# Fitting a minibinder to SlyA

Let's begin with the surface our binder covers. It belongs to the transcriptional regulator SlyA from Lachnospiraceae, and it centres on two helices and the loop between them. Alanines, a methionine and an isoleucine offer nonpolar footing among charged side chains, and helices later in the chain add lysine and glutamates.

Here is the target: METNIAPGLRFSILDREFKRKLEERANRMGLTAVQLRVLGELSRAESMGACEINQKDLEKALAVTHPTMTEIIKRLEKKKAVICTQSKVDARYKKINCADEYKNIHIELKKMDWEIFNKICAGIPEEDIQTFLKASEKMLENIEK

And here is our starting minibinder, 65 residues long: SEEEDAAEEARYFRLLRRLLSKRQFAFFMSIFRRARRAKSPESALEFARRYAEFYEEDFRRLRRR

Folding the sequences together gives this model.
């Protein structure tokens, strides 16, 4: 294959590698990648004072169907990774919380993300890494304009 | 004051829109709105502040020190 990869394809390859590495780490924890992502969303919001989090919130976060999220939550509950209780805000819904074991998982996910990035950057001079980070920050700003 | 809180809230929303995917922002907003209605505007503002600060810390790390 040619070494001069179009920018969009380059991004896709890098994104795929991030996802693959995160899946490897999830599996070492006895979880699937999607299970770890659910726990990350829960722990992040809870640590920041979220009132209540329910299944519909998670469906939005992960862009998955209701039956799919129901299955994910059931598996997490069976593993005692989440706790489902009756909502105090609306008795029709169940609120979902991380079990204590996973209350800080969002911090671990941030660390994992940086570790993966550092591995991908192996052999790149620090100056070039910083230039890339600054350029990517500007790219993110341009997308949101 | 209410005007200062509204301006502060708007700054957090602008930052989060820039740094979060559309799905992540929808998740944040769903919980923010619930806090505002079920608890208080102050609780919702505090949630927004903590959320923005978490990502702003990452944003600062992207800049050199």
């Amino acid at each position: 294959m040619e070494t001069n990869i179009a920018p969009g394809l380059r991004f896709s390859i890098l994104d795929r590698e991030f996802k693959r590495k995160l899946e490897e780490r999830a599996n070492r924890m006895g979880l699937t990648a999607v299970q770890l992502r659910v726990l990350g969303e829960l722990s992040r919001a809870e640590s920041m004072g979220a009132c209540e989090i329910n299944q519909k919130d998670l469906e939005k976060a992960l862009a998955v169907t209701h039956p799919t999220m129901t299955e994910i939550i059931k598996r997490l509950e069976k593993k005692k990774a989440v706790i489902c209780t009756q909502s105090k805000v609306d008795a029709r819904y169940k609120k979902i919380n991380c079990a204590d074991e996973y209350k800080n998982i969002h911090i671990e996910l941030k660390k994992m993300d940086w570790e993966i990035f550092n591995k991908i950057c192996a052999g790149i001079p620090e100056e070039d890494i910083q230039t890339f980070l600054k350029a990517s920050e500007k790219m993110l700003e341009n997308i949101e304009k | 004051s209410e005007e200062e809180d509204a301006a502060e809230e708007a700054r957090y929303f602008r930052l989060l829109r820039r740094l979060l995917s559309k799905r992540q922002f929808a998740f944040f907003m769903s919980i923010f709105r619930r806090a505002r209605r079920a608890k208080s505007p102050e609780s919702a503002l505090e949630f927004a502040r903590r959320y923005a600060e978490f990502y702003e810390e990452d944003f600062r790390r992207l800049r050199r020190r």

Every structure here is computed, and every binding outcome is inferred from those structures rather than measured.

At the start, the binder's second helix lays F27 and I31 against target I53, while its R34 pairs with target D57. The third helix gathers F47, Y51 and F54 around target M48. Each mutant is made from the best design so far, which I'll call the working design, and is compared with it.

## The second and third helices

Our first mutant combines R23->Y in the second helix with Y51->I and F54->Q in the third. The way I see it, this is a predicted loss for binding. Beforehand, binder R23 rests on target A61 and A63, and both aromatic rings lie against target R44 and M48. Afterwards, the binder cannot be placed reliably. Removing the rings may cost nonpolar packing, but these edits can't be judged separately here.

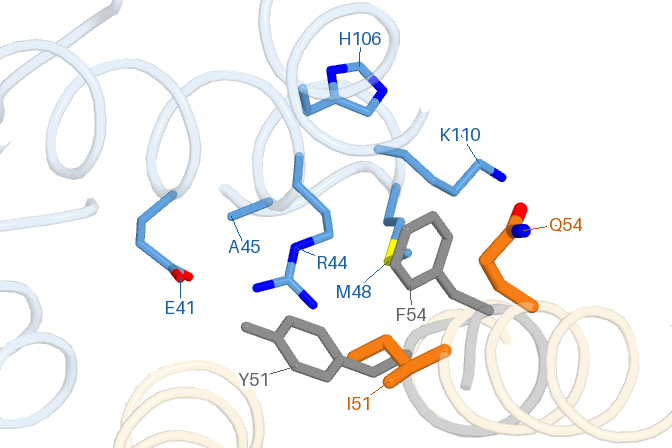
Binder edits F54->Q and Y51->I near target R44, M48, H106 and K110, with old side chains gray, new ones orange and target residues blue. The close-ups each come from a single predicted structure, whose polar contacts are dashed; the text goes by what most predictions agree on, which may be fewer bonds.

Carrying A38->R in its second helix, the binder is predicted to bind like the working design. Arginine leans on target V89, just as alanine does. Elsewhere, binder R61 meets target W114 and binder R63 pairs with target E137, without evident benefit. We keep the alanine.

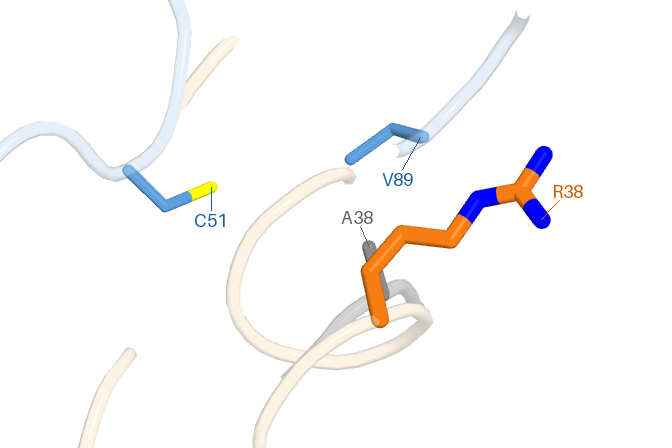
Binder edit A38->R beside target C51 and V89.

## The first helix

Next we assess A7->R, and in the prediction the binder performs like the working design. Neither side chain keeps up any contact with the target, which probably explains the indifference. We stay with the starting sequence.

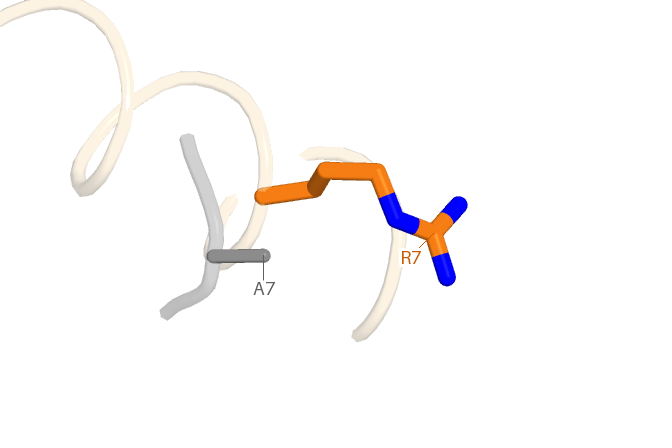
Binder edit A7->R, with no target residue near enough to draw.

## Around the second helix

The computed verdict on R23->G is greatly improved binding. Where arginine lies against target A61 and A63, glycine only grazes target K60 and A61. The neighbours adjust: binder Q24 gains a hydrogen bond to target E41, and binder A26 settles against target K60. Meanwhile, binder S30 loses its hydrogen bond to target D57, and binder K39 leaves target C51.

My inference is that removing a long side chain lets this helix sit more comfortably. Notice that a residue can touch the target and still hold a design back. This mutant becomes the working design.

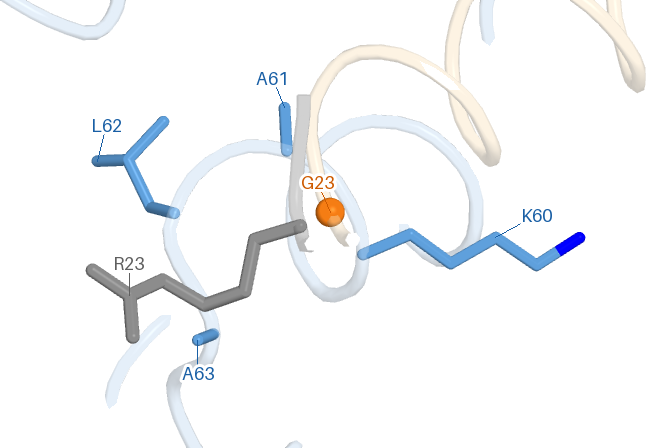
Binder edit R23->G facing target K60, A61, L62 and A63.

Now take A26->W, I31->N and R34->H, all in that helix. As I read the prediction, they are a large loss for binding. Tryptophan keeps the contact with target K60, but asparagine gives up target I53 while holding A50. Histidine stays beside target C51 and E52, yet lacks arginine's salt bridge to D57 and its hydrogen bond to the E52 backbone. Lost nonpolar packing and lost charge pairing could both contribute, and we keep none of these edits.

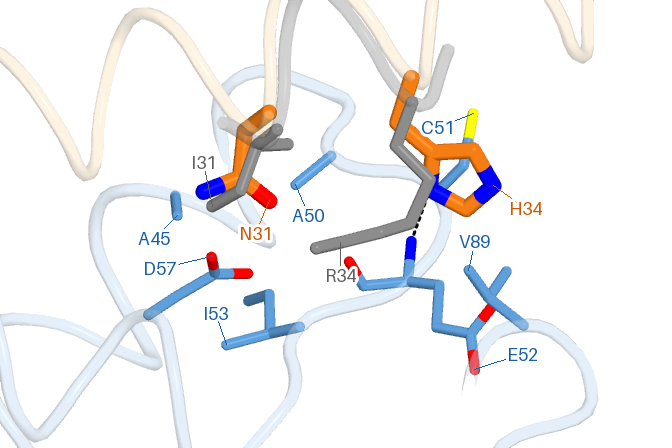
Binder edits R34->H and I31->N near target A50, E52, I53 and D57.

With R18->G and L19->V in the first helix and I31->Y in the second, the binder is expected to bind far worse than the working design. Glycine forfeits the salt bridge to target E144, while position 19 has no lasting contact either way. Tyrosine actually adds hydrogen bonds, to target D57 and the backbone of E52 and N54. But binder A26 and S30 let go of target K60, so perhaps the larger ring displaces the helix. New hydrogen bonds don't guarantee a better design.

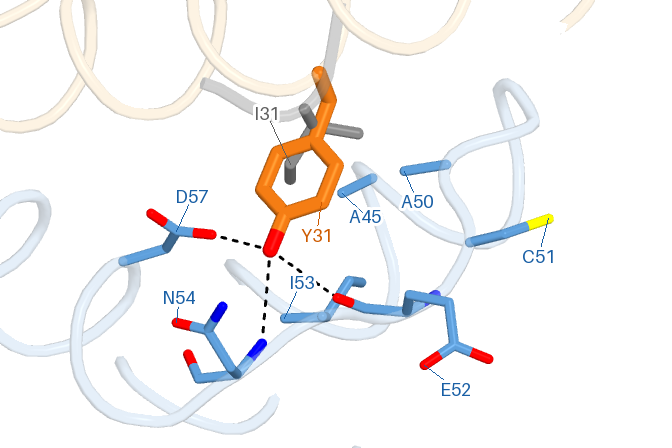
Binder edit I31->Y among target A50, E52, I53, N54 and D57.

When we assess R18->A, F27->D and A35->L together, the modelled binder falls far short of the working design. No dependable arrangement emerges, so we reason from the old contacts. Binder R18 pairs with target E144, binder A35 skims target C51, and binder F27 nestles among target E41, A45, I53, D57 and A61. Aspartate there would replace a nonpolar ring with a negative charge near acidic residues, a plausible mismatch.

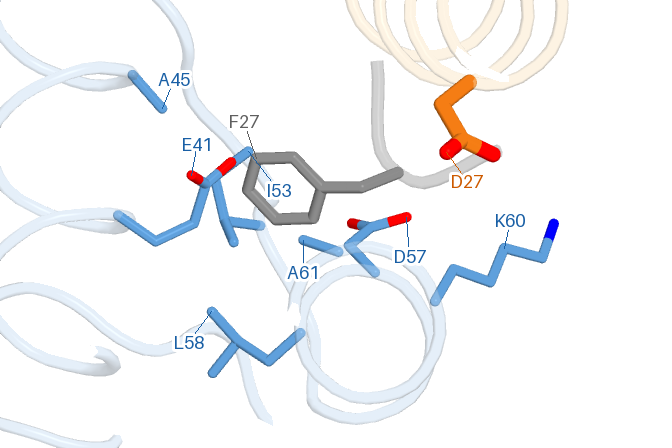
Binder edit F27->D amid target E41, A45, I53, D57 and A61.

## The tail and the aromatic core

The predicted verdict on A10->R in the first helix, with D58->R and R63->A in the binder's tail loop, is reduced binding. Position 10 stays clear of the target. Binder D58 has a salt bridge to target K110 and a hydrogen bond to target W114, whereas arginine merely rests on W114. Alanine at 63 drops the salt bridge to target E137. Those lost charge pairs may matter, though their shares are unknown.

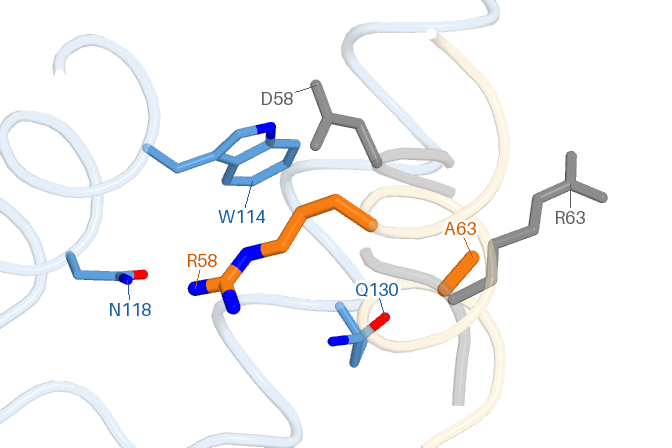
Binder edits D58->R and R63->A near target W114, N118 and Q130, with the old binder overlaid on the new pose.

Consider A26->V, F27->H and Y51->W. To my eye, the prediction is a heavy loss for binding. In the working design, these positions meet target K60, the patch around I53, and the patch around M48, respectively. The mutant has no trustworthy placement. Histidine is smaller and more polar than phenylalanine, and tryptophan is bulkier than tyrosine, so simply staying aromatic may not be enough.

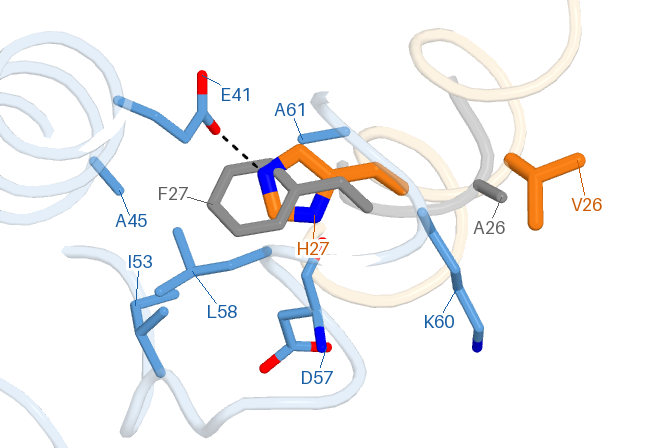
Binder edits F27->H and A26->V beside target A45, I53, D57, K60 and A61.

Carrying R18->K, F27->L and R61->A, the binder is predicted to bind much worse than the working design. The original residues contact target E144, the I53 patch and W114, respectively, and where their replacements sit is uncertain. Lysine keeps the charge and leucine stays nonpolar, so both look mild. I suspect leucine cannot match the ring's broad face, but this mutant doesn't isolate it.

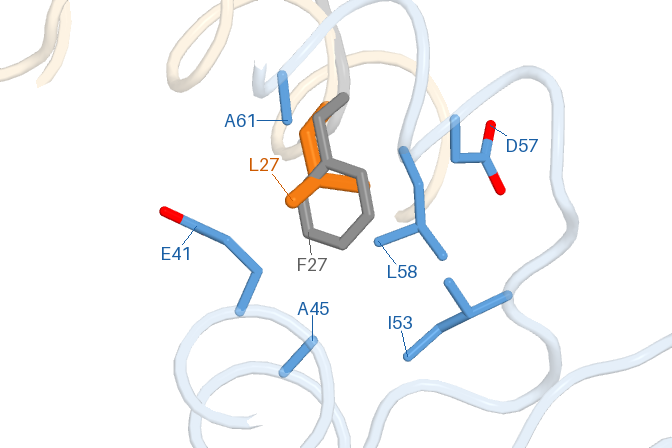
Binder edit F27->L near target A45, I53, L58 and A61.

We assess D58->Q alone, and the binder underperforms the working design in the prediction. Glutamine still touches target K110, but the salt bridge and the hydrogen bond to target W114 disappear. Binder L62 also slips off target L133. In this version of the tail, aspartate seems to provide a useful tether, and it stays.

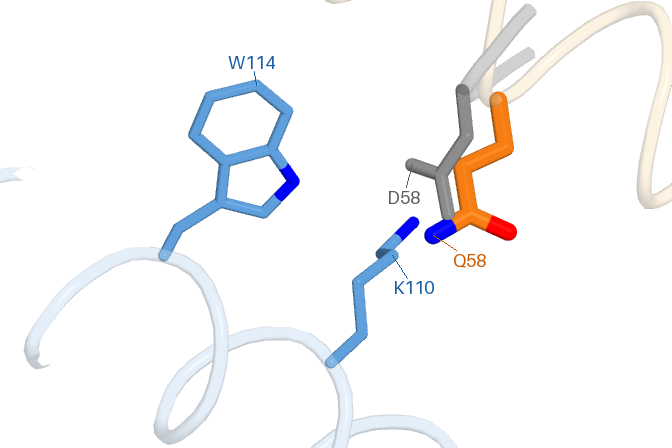
Binder edit D58->Q beside target K110 and W114.

For S30->W in the second helix, with E57->Y and D58->E in the tail, the computed verdict is sharply reduced binding. Before the edits, binder S30 hydrogen bonds to target K60, and both acidic residues pair with target K110. Afterwards, the complex is too uncertain to read. Tryptophan might crowd a spot that suits little serine, and tyrosine removes a charge, but neither explanation is established.

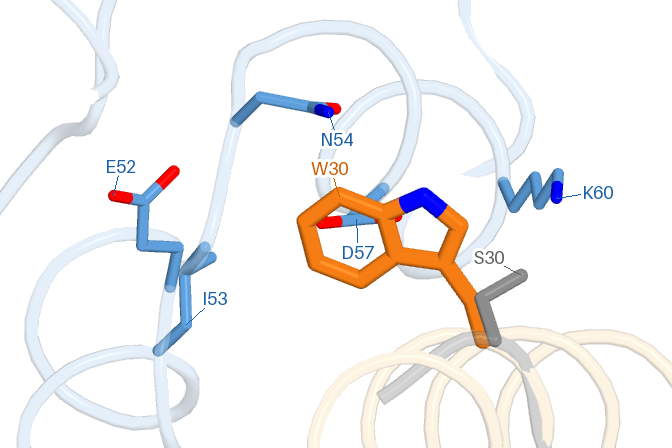
Binder edit S30->W near target N54, D57 and K60, with the mutant overlaid on the earlier design's pose.

Here is F54->Q by itself. The way I see it, this is a large predicted loss for binding. From the third helix, phenylalanine spans target R44, M48, H106 and K110, while glutamine retains only M48. Binder F47 also loses target A45, and binder D58 loses its hydrogen bond to target W114. With a single edit we can assign responsibility. The ring probably works by covering methionine and the carbon-rich stems of arginine and lysine, linking two target helices.

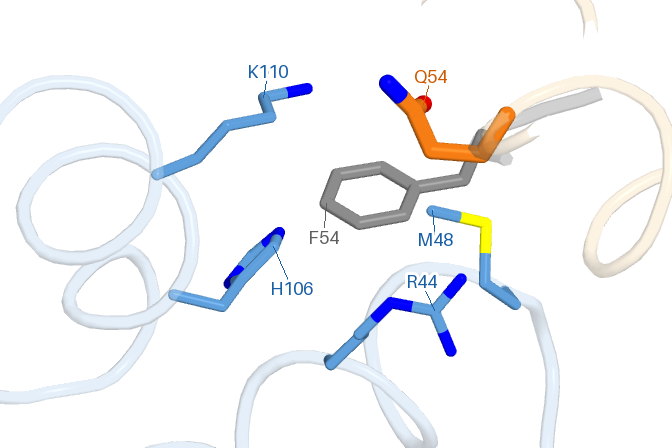
Binder edit F54->Q among target R44, M48, H106 and K110.

## The target's glutamates

With R18->N, L19->N and Q24->K, the binder is expected to bind worse than the working design. Position 18 trades its salt bridge to target E144 for simple contact with E141, and position 19 remains unengaged. In the second helix, lysine turns the hydrogen bond with target E41 into a salt bridge. That looks attractive, but a new charge pair evidently isn't enough to carry this combination.

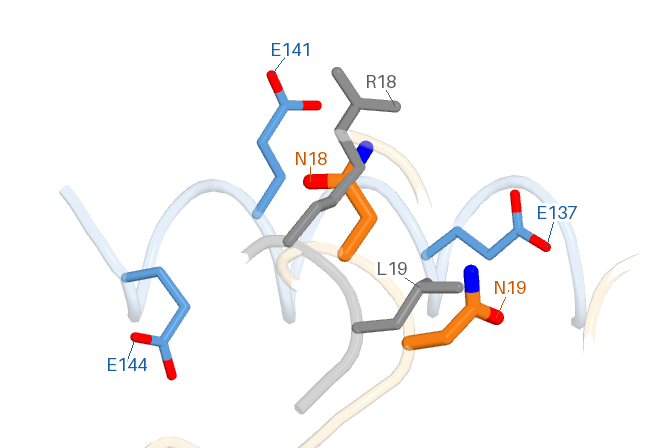
Binder edits R18->N and L19->N near target E137, E141 and E144.

## Around the target's connecting loop

Now we assess A26->F, F47->Y and R50->L, and the modelled binder trails the working design by a wide margin. Originally, binder A26 touches target K60. On the third helix, F47 covers target A45, M48 and A50, and R50 also leans on M48. The mutant yields no convincing complex. Extra bulk at 26 or a hydroxyl on that nonpolar patch might interfere, but the contacts can't tell us.

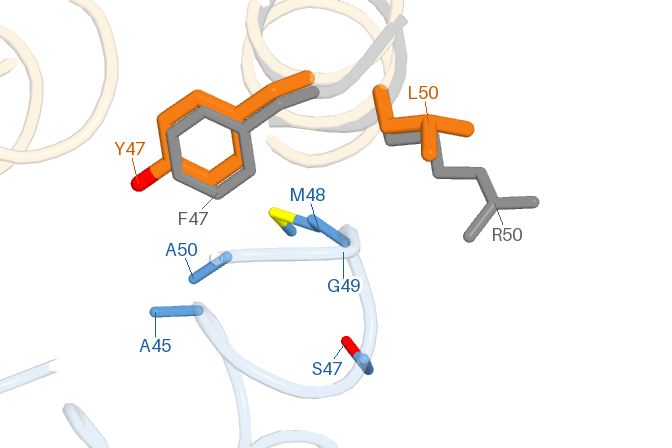
Binder edits F47->Y and R50->L beside target A45, S47, M48 and A50.

A38->R comes up again, now alongside glycine at 23, and the predicted verdict is improved binding. Alanine only brushes target V89, whereas arginine rests against it and forms a salt bridge with target E52. That bridge is absent from the earlier mutant with this edit, so perhaps the glycine lets the helix bring arginine within reach. The same edit can fare differently in a new background, and the working design now takes it on.

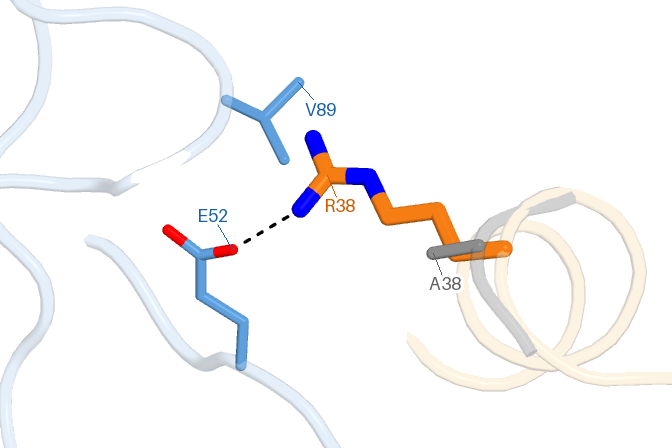
Binder edit A38->R with target E52 and V89.

Take G23->L, A35->F and F47->M. As I read it, the prediction is a major loss for binding. Binder G23 and A35 make only glancing contacts, while binder F47 covers the patch around target M48. The mutant can't be positioned with confidence. Restoring bulk at 23 may undo glycine's benefit, although either of the other edits could contribute.

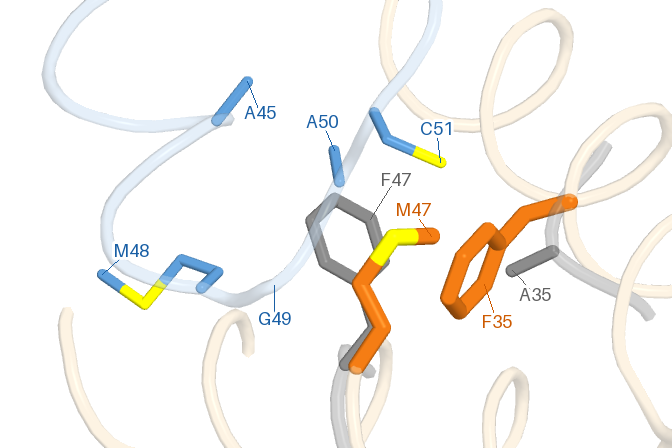
Binder edits F47->M and A35->F near target A45, M48, A50 and C51.

Carrying A35->I in the second helix, with E57->P and D58->R in the tail, the binder is predicted to bind better than the working design. Isoleucine lies against target A50, where alanine just skims C51, and binder K39 gains a hydrogen bond to the backbone of target G49. Position 57 hardly meets target K110 before or after.

There are apparent costs: position 58 loses its salt bridge to target K110, binder F27 loses target E41, and binder E56 approaches the like charge of target E137. A closer fit at the loop may outweigh these, or proline may change what the tail needs. We can't divide the credit, and all three edits carry forward.

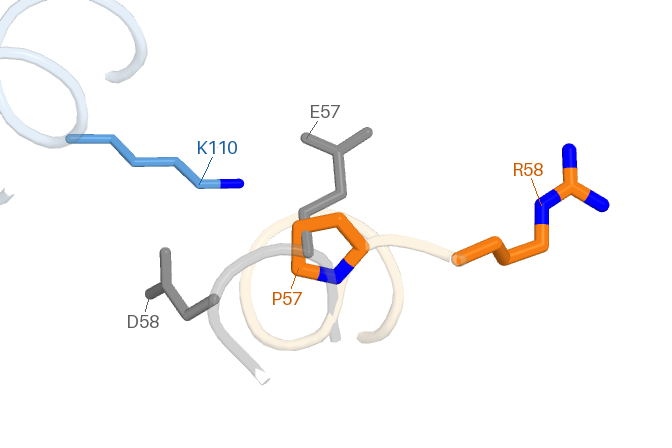
Binder edits D58->R and E57->P near target K110, with the old binder overlaid on the new pose.

## The whole interface

That mutant is our best design overall, carrying R23->G, A35->I, A38->R, E57->P and D58->R. Its predicted binding is far better than the start's, and its interface is modelled with confidence.

Here is its sequence: SEEEDAAEEARYFRLLRRLLSKGQFAFFMSIFRRIRRRKSPESALEFARRYAEFYEPRFRRLRRR

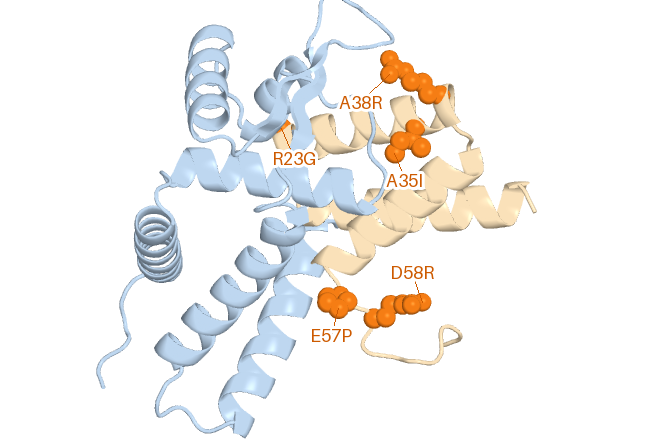
The whole final complex, with the target pale blue, the binder pale orange and side chains that differ from the start as orange spheres.

So what does SlyA want from a binder? The predictions favor aromatic cover around target R44, A45 and M48, supplied by binder F47, Y51, F54 and Y55, with F54 the best supported. They also favor nonpolar side chains at binder 27, 31 and 35, around target A50 and I53. Every mutant replacing F27 fares far worse, though always with other edits present. At binder 23, they strongly favor glycine over arginine.

Around that core, the favored design matches target acids with arginines: binder R34 with D57, R38 with E52, and R18 with the glutamates from E137 to E144. Binder Q24 and S30 add hydrogen bonds to target E41 and K60. The tail depends on context, since its salt bridge to target K110 seems useful in one design and is absent from the best.

The predictions argue against trading the core rings for smaller or polar side chains and, more tentatively, against adding bulk at binder 23, 26 or 30. They favor keeping those positions small, the core nonpolar, and long positive side chains within reach of the target's acidic rim.